# Editing a nanobody against an ACB domain-containing protein

The surface this nanobody covers on its target, an ACB domain-containing protein, spans two helices and their neighbouring loops. It offers exposed hydrophobic side chains bordered by polar and charged ones.

Target sequence: MSLAENFEAAAAEVKTFTTKPTNEDLLALYGLYKQAKEGDNTTGKPWAVQVEASAKWNAWDSNKGITKEAAMEKYIALVADLKKKYM

Starting nanobody: EVQLVESGGGLVQPGGSLRLSCTASGMKLGIYAMGWYRQAPGNQRELAATINYQGSTDYADSVKGRFTISRDKNTVYLQMNSLKPEDTAVYYCHLAQGFLGERPTEYWGQGTQVTVSS

Modelled complex:
């Protein structure tokens, strides 16, 4: 299967986790997912009081510079690790 | 249970300074923002300053350059310099704490009076 197909399969697996992941693990998944789909973050930083939006923005922004393909690979590897915790 | 304990309010002359503090007990570490809202008589409560768990800060335009928010563990401080009569208000400590995909839970202090007058 292609890298893109494996990436989408990993994203689908996250939806089947039987235990709710921690915020840290969810943000790591989110940041890599956004980098993989959209590349580098070019959006404006939300206000700090918007706790979820600010956390998501930082998670994405922390991956700046990683190619979409590298982000897909990192995402797939992260999902494989998290399945051990949450499935 | 989360509790917010505020201190540092009082009466001060124009041009003076005050430092507010707020300690959060019982909070779980995670994604959050803490800060200060203020409410003068007859007005709506407004955000004055906020800082999040990553150290990012935001200020209302009316206090920029005069107020500085900082954080040390579960305590936030608001250094208020060059105080003006229009800064007179009850200052409420605020905590917004959340998990991804859920509404944030908000907590409020009891408020501390700041009065700036000649």
């Amino acid at each position: 299967m292609s890298l893109a197909e494996n990436f989408e399969a990993a994203a689908a697996e996250v939806k089947t986790f039987t235990t709710k992941p921690t915020n840290e693990d969810l943000l790591a998944l989110y940041g890599l997912y956004k980098q993989a789909k959209e590349g580098d973050n070019t959006t404006g930083k939300p206000w700090a009081v918007q706790v979820e939006a600010s956390a998501k923005w930082n998670a994405w922004d922390s991956n700046k510079g990683i190619t979409k393909e590298a982000a897909m690979e990192k995402y797939i590897a992260l999902v494989a690790d998290l399945k051990k915790k949450y499935m | 249970e989360v509790q917010l304990v505020e201190s540092g309010g009082g009466l001060v002359q124009p041009g003076g300074s005050l430092r507010l503090s707020c300690t959060a007990s019982g909070m779980k570490l995670g994604i959050y923002a803490m800060g200060w809202y203020r409410q003068a008589p007859g007005n709506q409560r407004e955000l004055a300053a906020t800082i999040n768990y990553q150290g990012s800060t935001d200020y209302a335009d009316s206090v920029k350059g005069r107020f500085t928010i900082s954080r040390d563990k579960n305590t936030v401080y608001l250094q208020m310099n060059s105080l003006k009569p229009e800064d007179t208000a009850v200052y409420y400590c605020h905590l917004a704490q959340g998990f991804l995909g859920e509404r944030p839970t908000e907590y409020w202090g009891q408020g501390t009076q700041v009065t700036v007058s000649s």

The binder's CDR3 loop lies against the target's Lys20, Asn23, Leu26, Leu27, Glu52 and Lys56. CDR1, CDR2 and the framework cover the target's Trp47, Ala48, Val49, Ser54, Ala55 and Asn58. Numbering runs sequentially along each chain and follows no antibody scheme.

All structures and binding changes here are computed, and none is confirmed by measurement. Each round edits the baseline, the best design so far, and is judged against it.

## Round 1: glutamate in place of Ala33 and Pro104

The binder's Ala33, in CDR1, rests against the target's Val49, while Pro104, in CDR3, grazes the target's Val51. With glutamate at both positions, the binder ends up with far worse predicted binding.

No reliable bound arrangement emerges. Charges beside hydrophobic valines are plausibly costly, though either edit could be responsible.

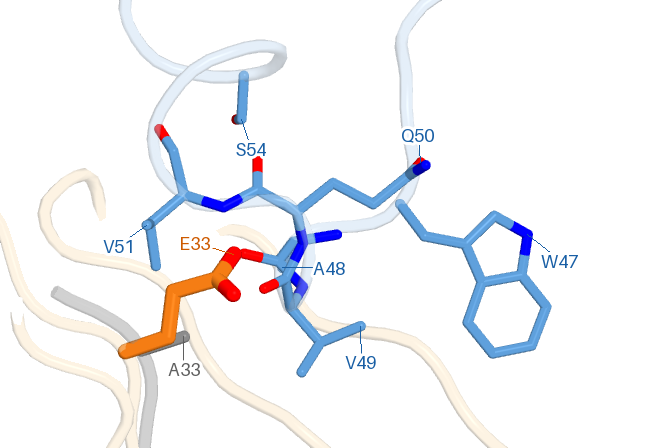
Glutamate in place of Ala33, overlaid on the baseline pose near the target's Val49 and Val51, with the old side chain gray, the new one orange and target residues blue. Here and below, any dashes link polar atoms that lie close in one sampled model; the text counts only contacts that most of the models share.

## Round 2: glutamate in place of Asp58, threonine in place of Phe99

The binder's Asp58, in CDR2, lies against the target's Trp47 and hydrogen-bonds to the backbone of its Ala48. Phe99, in CDR3, contacts the target's Asn23. This variant brings a large predicted loss of affinity.

Its placement is uncertain. Glutamate may overreach the backbone bond, and threonine offers less surface than a ring, but the effects cannot be separated.

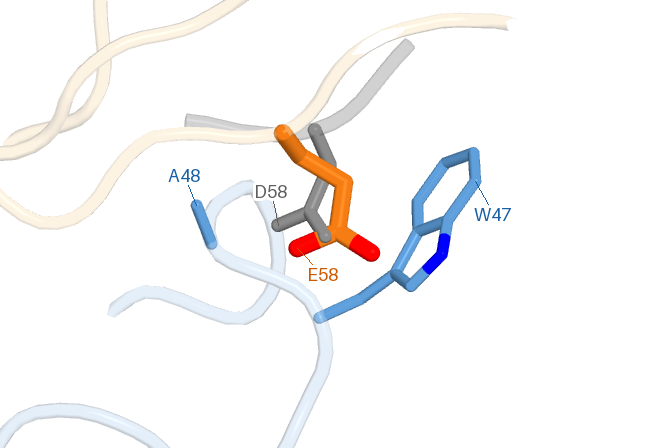
Glutamate in place of Asp58, with the target's Trp47 and Ala48.

## Round 3: isoleucine in place of Leu100

The binder's Leu100, in CDR3, touches the target's Leu26, Leu27, Glu52 and Lys56, and its backbone hydrogen-bonds to the target's Asn23. Given isoleucine, the variant is expected to surpass the baseline in binding.

Ile100 keeps the backbone bond and the leucine contacts, and now nestles against Asn23 rather than Glu52 and Lys56. Branching closer to the backbone may steady the loop or fit this hydrophobic patch better. The edit carries forward.

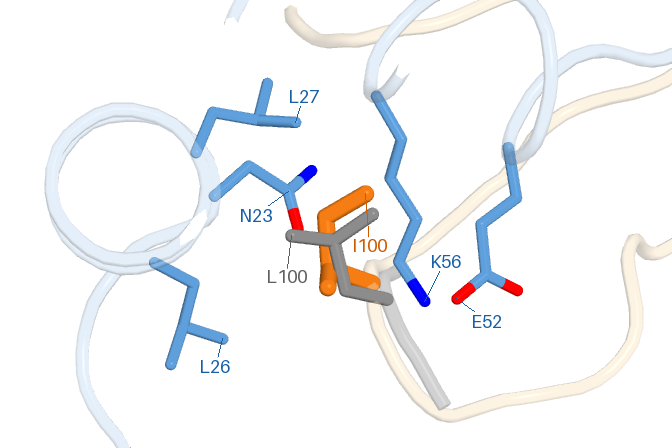
Isoleucine in place of Leu100, with the target's Asn23, Leu26, Leu27, Glu52 and Lys56.

## Round 4: lysine in place of Gly98, valine in place of Ile100

In CDR3, the binder's Gly98 brushes the target's Asn23 and Val51, and Ile100 sits against its Asn23, Leu26 and Leu27. The edited binder is predicted to be much looser than the baseline.

The model finds no convincing pose. Lysine may crowd the loop, or the shorter valine may underfill the patch.

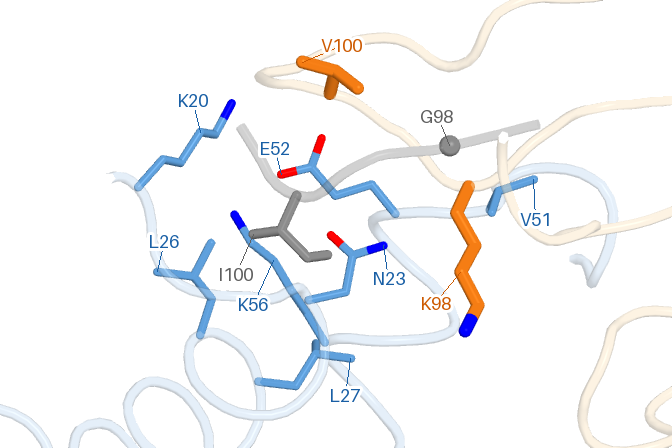
Valine in place of Ile100 and lysine in place of Gly98, overlaid on the baseline pose near the target's Asn23, Leu26, Leu27 and Val51.

## Round 5: arginine in place of Ile31, serine in place of Tyr59

The binder's Ile31, in CDR1, contacts the target's Val51 and Ala55, while Tyr59, in CDR2, skims the target's Trp47. The takeaway is that predicted binding deteriorates sharply.

The variant cannot be placed with confidence. A long, charged arginine seems ill suited to that nonpolar spot, although losing the tyrosine ring could also matter.

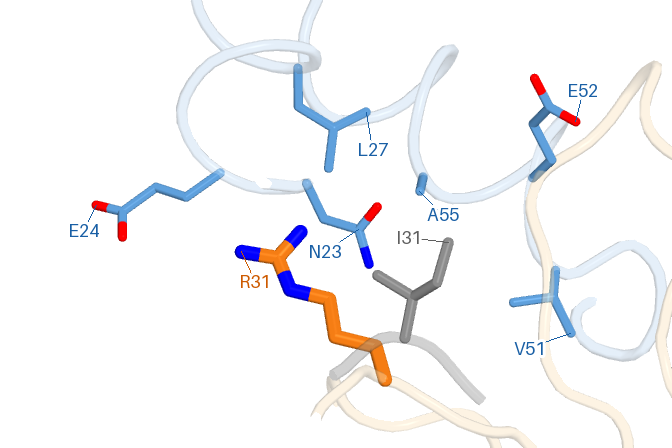
Arginine in place of Ile31, overlaid on the baseline pose near the target's Asn23, Val51 and Ala55.

## Round 6: phenylalanine in place of Tyr59, tyrosine in place of Gly101

The binder's Tyr59 only grazes the target's Trp47, and Gly101, in CDR3, makes a backbone hydrogen bond to the target's Glu52. The computed result reads as a gain in affinity.

Tyr101 keeps that bond and lays its ring against the target's Leu26 and Lys56, while Phe59 stays peripheral. The binder's Thr50 and Glu102 gain packing against the target's Ala48 and Lys20 respectively, and Ile31 leaves the target's Ala55. The added ring is the likelier cause, though it is not tested alone. Both edits join the baseline.

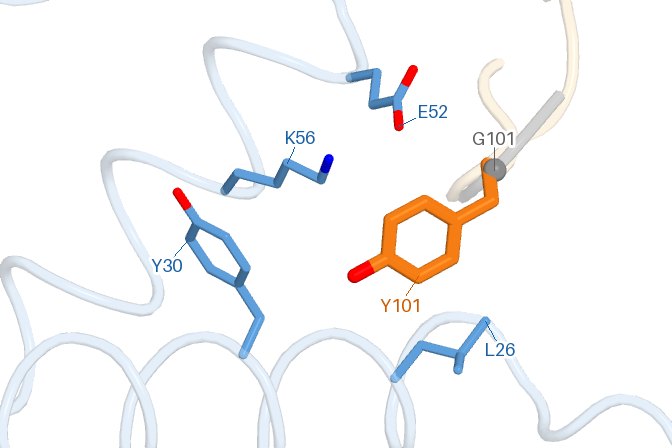
Tyrosine in place of Gly101, with the target's Leu26, Tyr30, Glu52 and Lys56.

## Round 7: serine in place of Tyr32, arginine in place of Gly98

The binder's Tyr32, in CDR1, lightly touches the target's Val51, and the backbone of Gly98 hydrogen-bonds to the target's Asn23. With these edits, the binder is modelled as binding far worse.

No dependable pose results. As in round 4, a long side chain at position 98 may not fit, but removing the CDR1 ring could contribute.

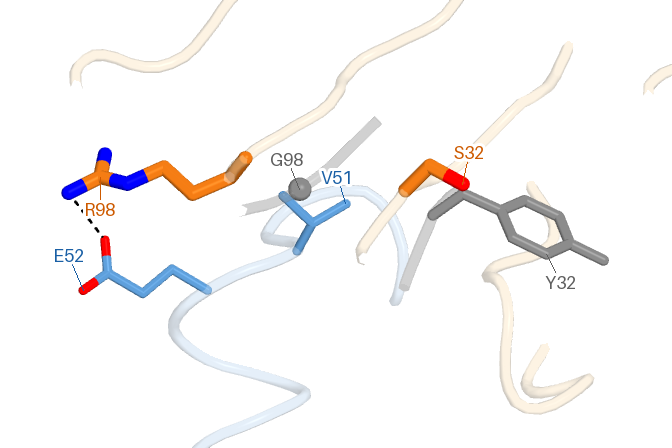
Arginine in place of Gly98 and serine in place of Tyr32, with the target's Val51 and Glu52.

## Round 8: arginine in place of Asp58

The binder's Asp58 still lies against the target's Trp47 and bonds to the backbone of its Ala48. Arginine here yields a large drop in predicted affinity.

This edit alone is enough to leave the pose unresolved. A short hydrogen-bond acceptor probably suits this loop, whereas arginine is long and has a side chain that donates such bonds.

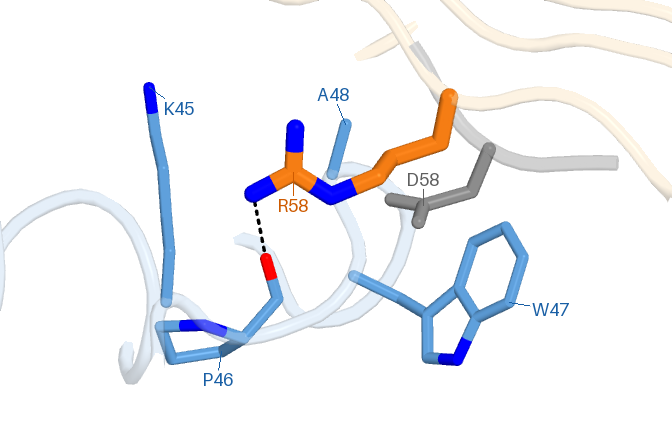
Arginine in place of Asp58, with the target's Lys45, Pro46, Trp47 and Ala48.

## Round 9: isoleucine in place of Thr57, tyrosine in place of Phe59

In CDR2, the binder's Thr57 has no lasting target contact, and Phe59 skims the target's Trp47. Given both edits, the variant is expected to roughly equal the baseline in binding.

Ile57 just reaches the target's Ala48, Tyr59 remains marginal, and the binder's framework Leu47 loses contact with the target's Val49. Both edited positions appear peripheral, which supports Tyr101 as the likelier contributor in round 6. Neither edit is kept.

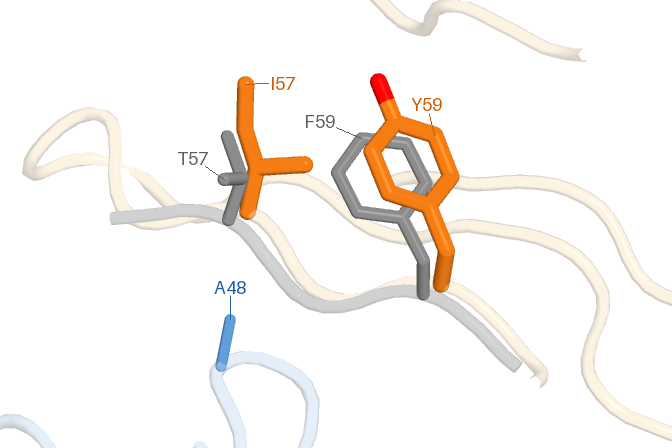
Tyrosine in place of Phe59 and isoleucine in place of Thr57, with the target's Ala48.

## Round 10: phenylalanine in place of Tyr53, leucine in place of Pro104

The binder's Tyr53, in CDR2, rests on the target's Ala55, while Pro104 now makes no consistent contact. The pair is predicted to bind more tightly than the baseline.

Phe53 spans the target's Val51 and Ala55, and Leu104 also reaches Val51. Nearby, the binder's Asn52 gains a hydrogen bond to the target's Ala48 backbone, although Ile100 and Glu102 loosen their contact with its Lys20. Better burial of the valine plausibly explains the gain, with either edit potentially contributing. Both carry forward.

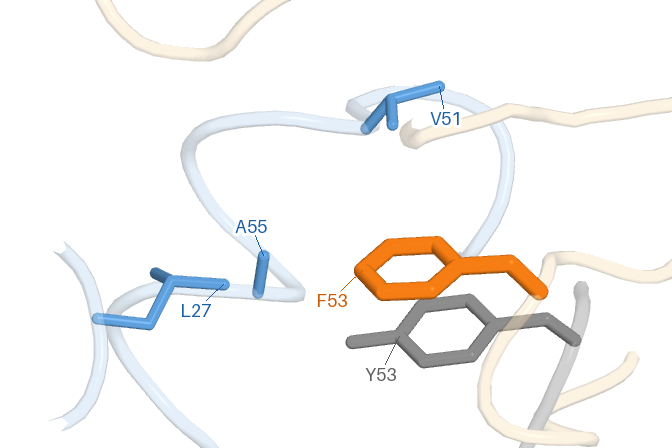
Phenylalanine in place of Tyr53, with the target's Leu27, Val51 and Ala55.

## Round 11: tryptophan in place of Tyr32, aspartate in place of Ser56

The binder's Tyr32 brushes the target's Val51, and Ser56, in CDR2, hydrogen-bonds to the target's Lys45. The upshot is that predicted binding improves.

Asp56 forms a salt bridge with that lysine and hydrogen-bonds to the target's Ser54 and Asn58. Trp32 still only grazes Val51, and the binder's Tyr101 loses its packing against the target's Lys56. A carboxylate among a positive charge and hydrogen-bond donors is the likely explanation, though tryptophan may help. Both edits enter the baseline.

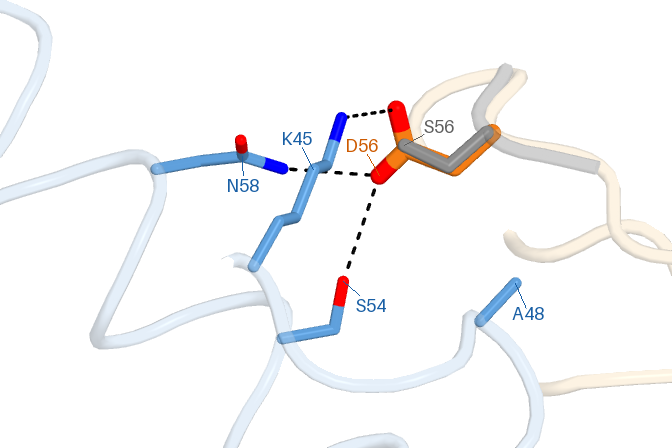
Aspartate in place of Ser56, with the target's Lys45, Ala48, Ser54 and Asn58.

## Round 12: valine in place of Asp58, histidine in place of Gly98

The binder's Asp58 engages the target's Trp47 and Ala48, while Gly98 sits at the edge of its Asn23. The prediction points to a steep loss of affinity.

No trustworthy complex emerges. Valine cannot make aspartate's hydrogen bond, and histidine adds bulk to the loop, so either could be the cause.

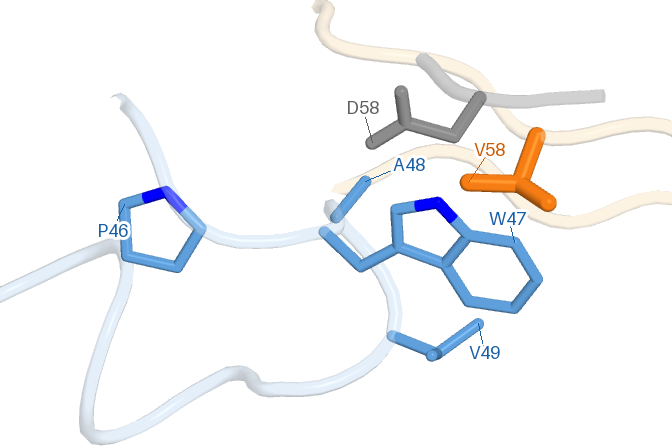
Valine in place of Asp58, with the target's Pro46, Trp47, Ala48 and Val49.

## Round 13: leucine in place of Phe53, threonine in place of Gly98

The binder's Phe53 covers the target's Val51 and Ala55, and Gly98 grazes its Asn23. With this pair, the binder ends up far weaker in the prediction.

Leu53 holds no stable contact, and the neighbouring Gln54 loses its hydrogen bond to the target's Asn58. Thr98 does reach the target's Val51, but the binder's Phe99 leaves the target's Lys20. Lost ring packing, a shifted CDR3, or both may be responsible.

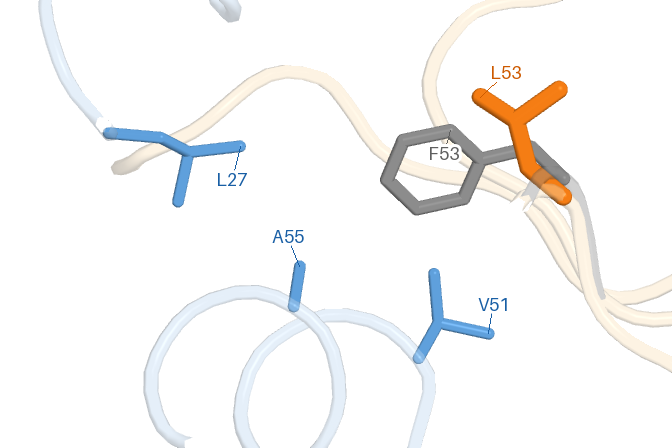
Leucine in place of Phe53, with the target's Leu27, Val51 and Ala55.

## Round 14: phenylalanine in place of Ile100

The binder's Ile100 now contacts the target's Asn23, Leu26, Leu27, Glu52 and Lys56, keeping its backbone bond to Asn23. The phenylalanine variant shows a predicted affinity loss.

Phe100 occupies much the same patch, reaching the target's Ala55 instead of Lys56, but the backbone bond disappears. So does the hydrogen bond from the binder's Asn52 to the target's Ser54. The ring probably displaces the loop. Since leucine also trails isoleucine, shape seems to matter more than hydrophobic bulk.

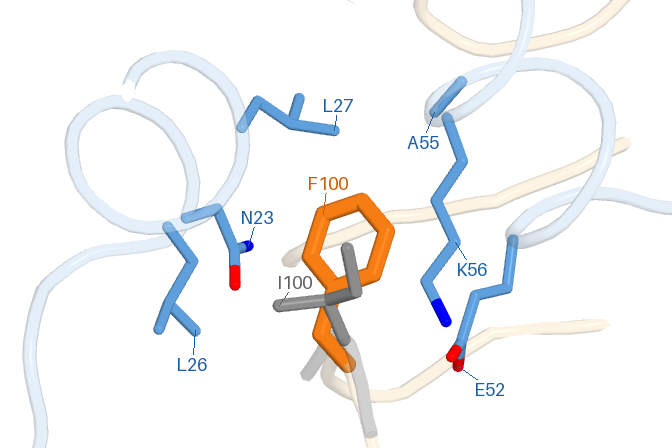
Phenylalanine in place of Ile100, with the target's Asn23, Leu26, Leu27, Glu52, Ala55 and Lys56.

## Round 15: alanine in place of Ile31, serine in place of Thr50

The binder's Ile31 lies against the target's Asn23 and Val51, and Thr50, in CDR2, against its Ala48 and Val49. Given these smaller side chains, the variant is expected to fall far short of the baseline in binding.

Ala31 only brushes Val51, and Ser50 retains faint contact with its partners. The binder's Phe99 shifts toward the target's Leu27 and Glu52, while Ile100 loses its hold on Asn23. Trimming both positions probably leaves gaps and lets CDR3 slip.

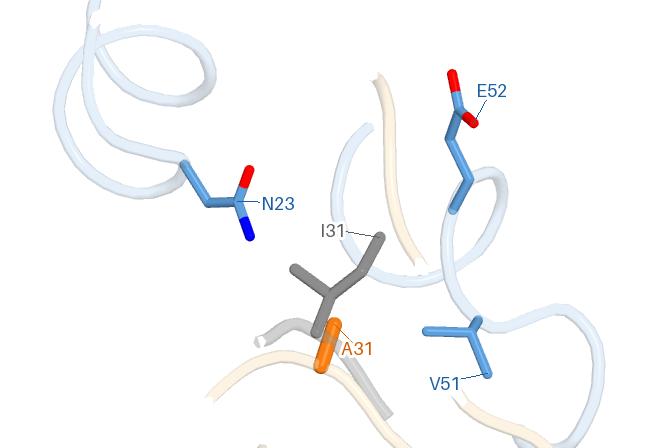
Alanine in place of Ile31, with the target's Asn23, Val51 and Glu52.

## Round 16: tyrosine in place of Phe99

The binder's Phe99 leans on the target's Lys20 and Asn23. With tyrosine, predicted binding is about the same as the baseline's.

Tyr99 touches the target's Lys20, Pro21 and Leu26 and hydrogen-bonds to the Pro21 backbone. The binder's Gly98 regains its bond to Asn23, but Ala33 loses contact with the target's Val49. Gains and losses may cancel, and the edit is not kept.

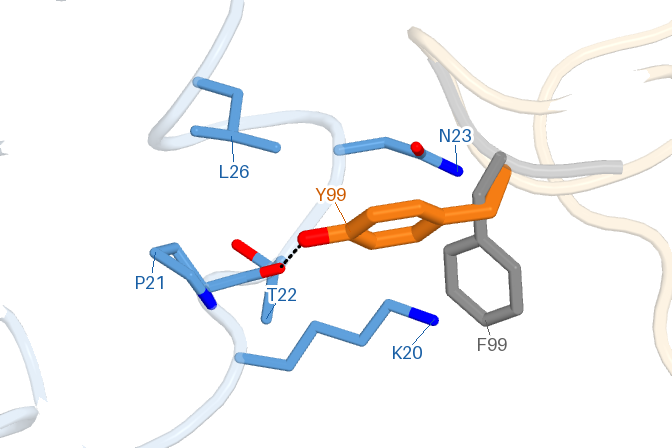
Tyrosine in place of Phe99, with the target's Lys20, Pro21, Asn23 and Leu26.

## The resulting design

The best design is the one from round 11, with a confidently modelled interface and far better predicted binding than the start. Its new residues are Trp32, Phe53, Asp56, Phe59, Ile100, Tyr101 and Leu104.

Final nanobody: EVQLVESGGGLVQPGGSLRLSCTASGMKLGIWAMGWYRQAPGNQRELAATINFQGDTDFADSVKGRFTISRDKNTVYLQMNSLKPEDTAVYYCHLAQGFIYERLTEYWGQGTQVTVSS

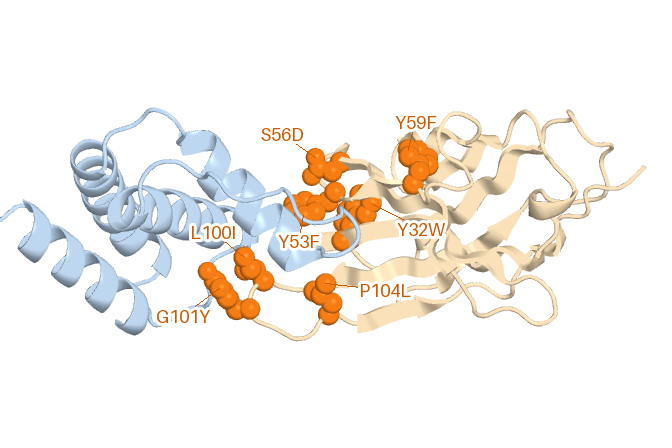
The final complex, with the target pale blue, the binder pale orange and side chains that differ from the start as orange spheres.

## What this target wants from a binder

On the target's Leu26 and Leu27, the predictions favor isoleucine at binder position 100 over leucine or phenylalanine, with its backbone bonded to the target's Asn23. They favor tyrosine beside it at 101, and accept phenylalanine or tyrosine at 99.

Around the target's Val49, Val51 and Ala55, they favor close nonpolar packing from the binder's Ile31, Ala33, Thr50, Phe53 and Leu104. This evidence comes from paired edits, as does the preference for the binder's Asp56 near the target's Lys45, Ser54 and Asn58. The binder's Asp58 appears to need its short carboxylate at the target's Ala48 backbone.

The predictions argue against placing charges on the hydrophobic patches, shrinking the side chains that cover them, or replacing the binder's Asp58. They also favor keeping its Gly98: every variant replacing it fares far worse, though each carries another edit.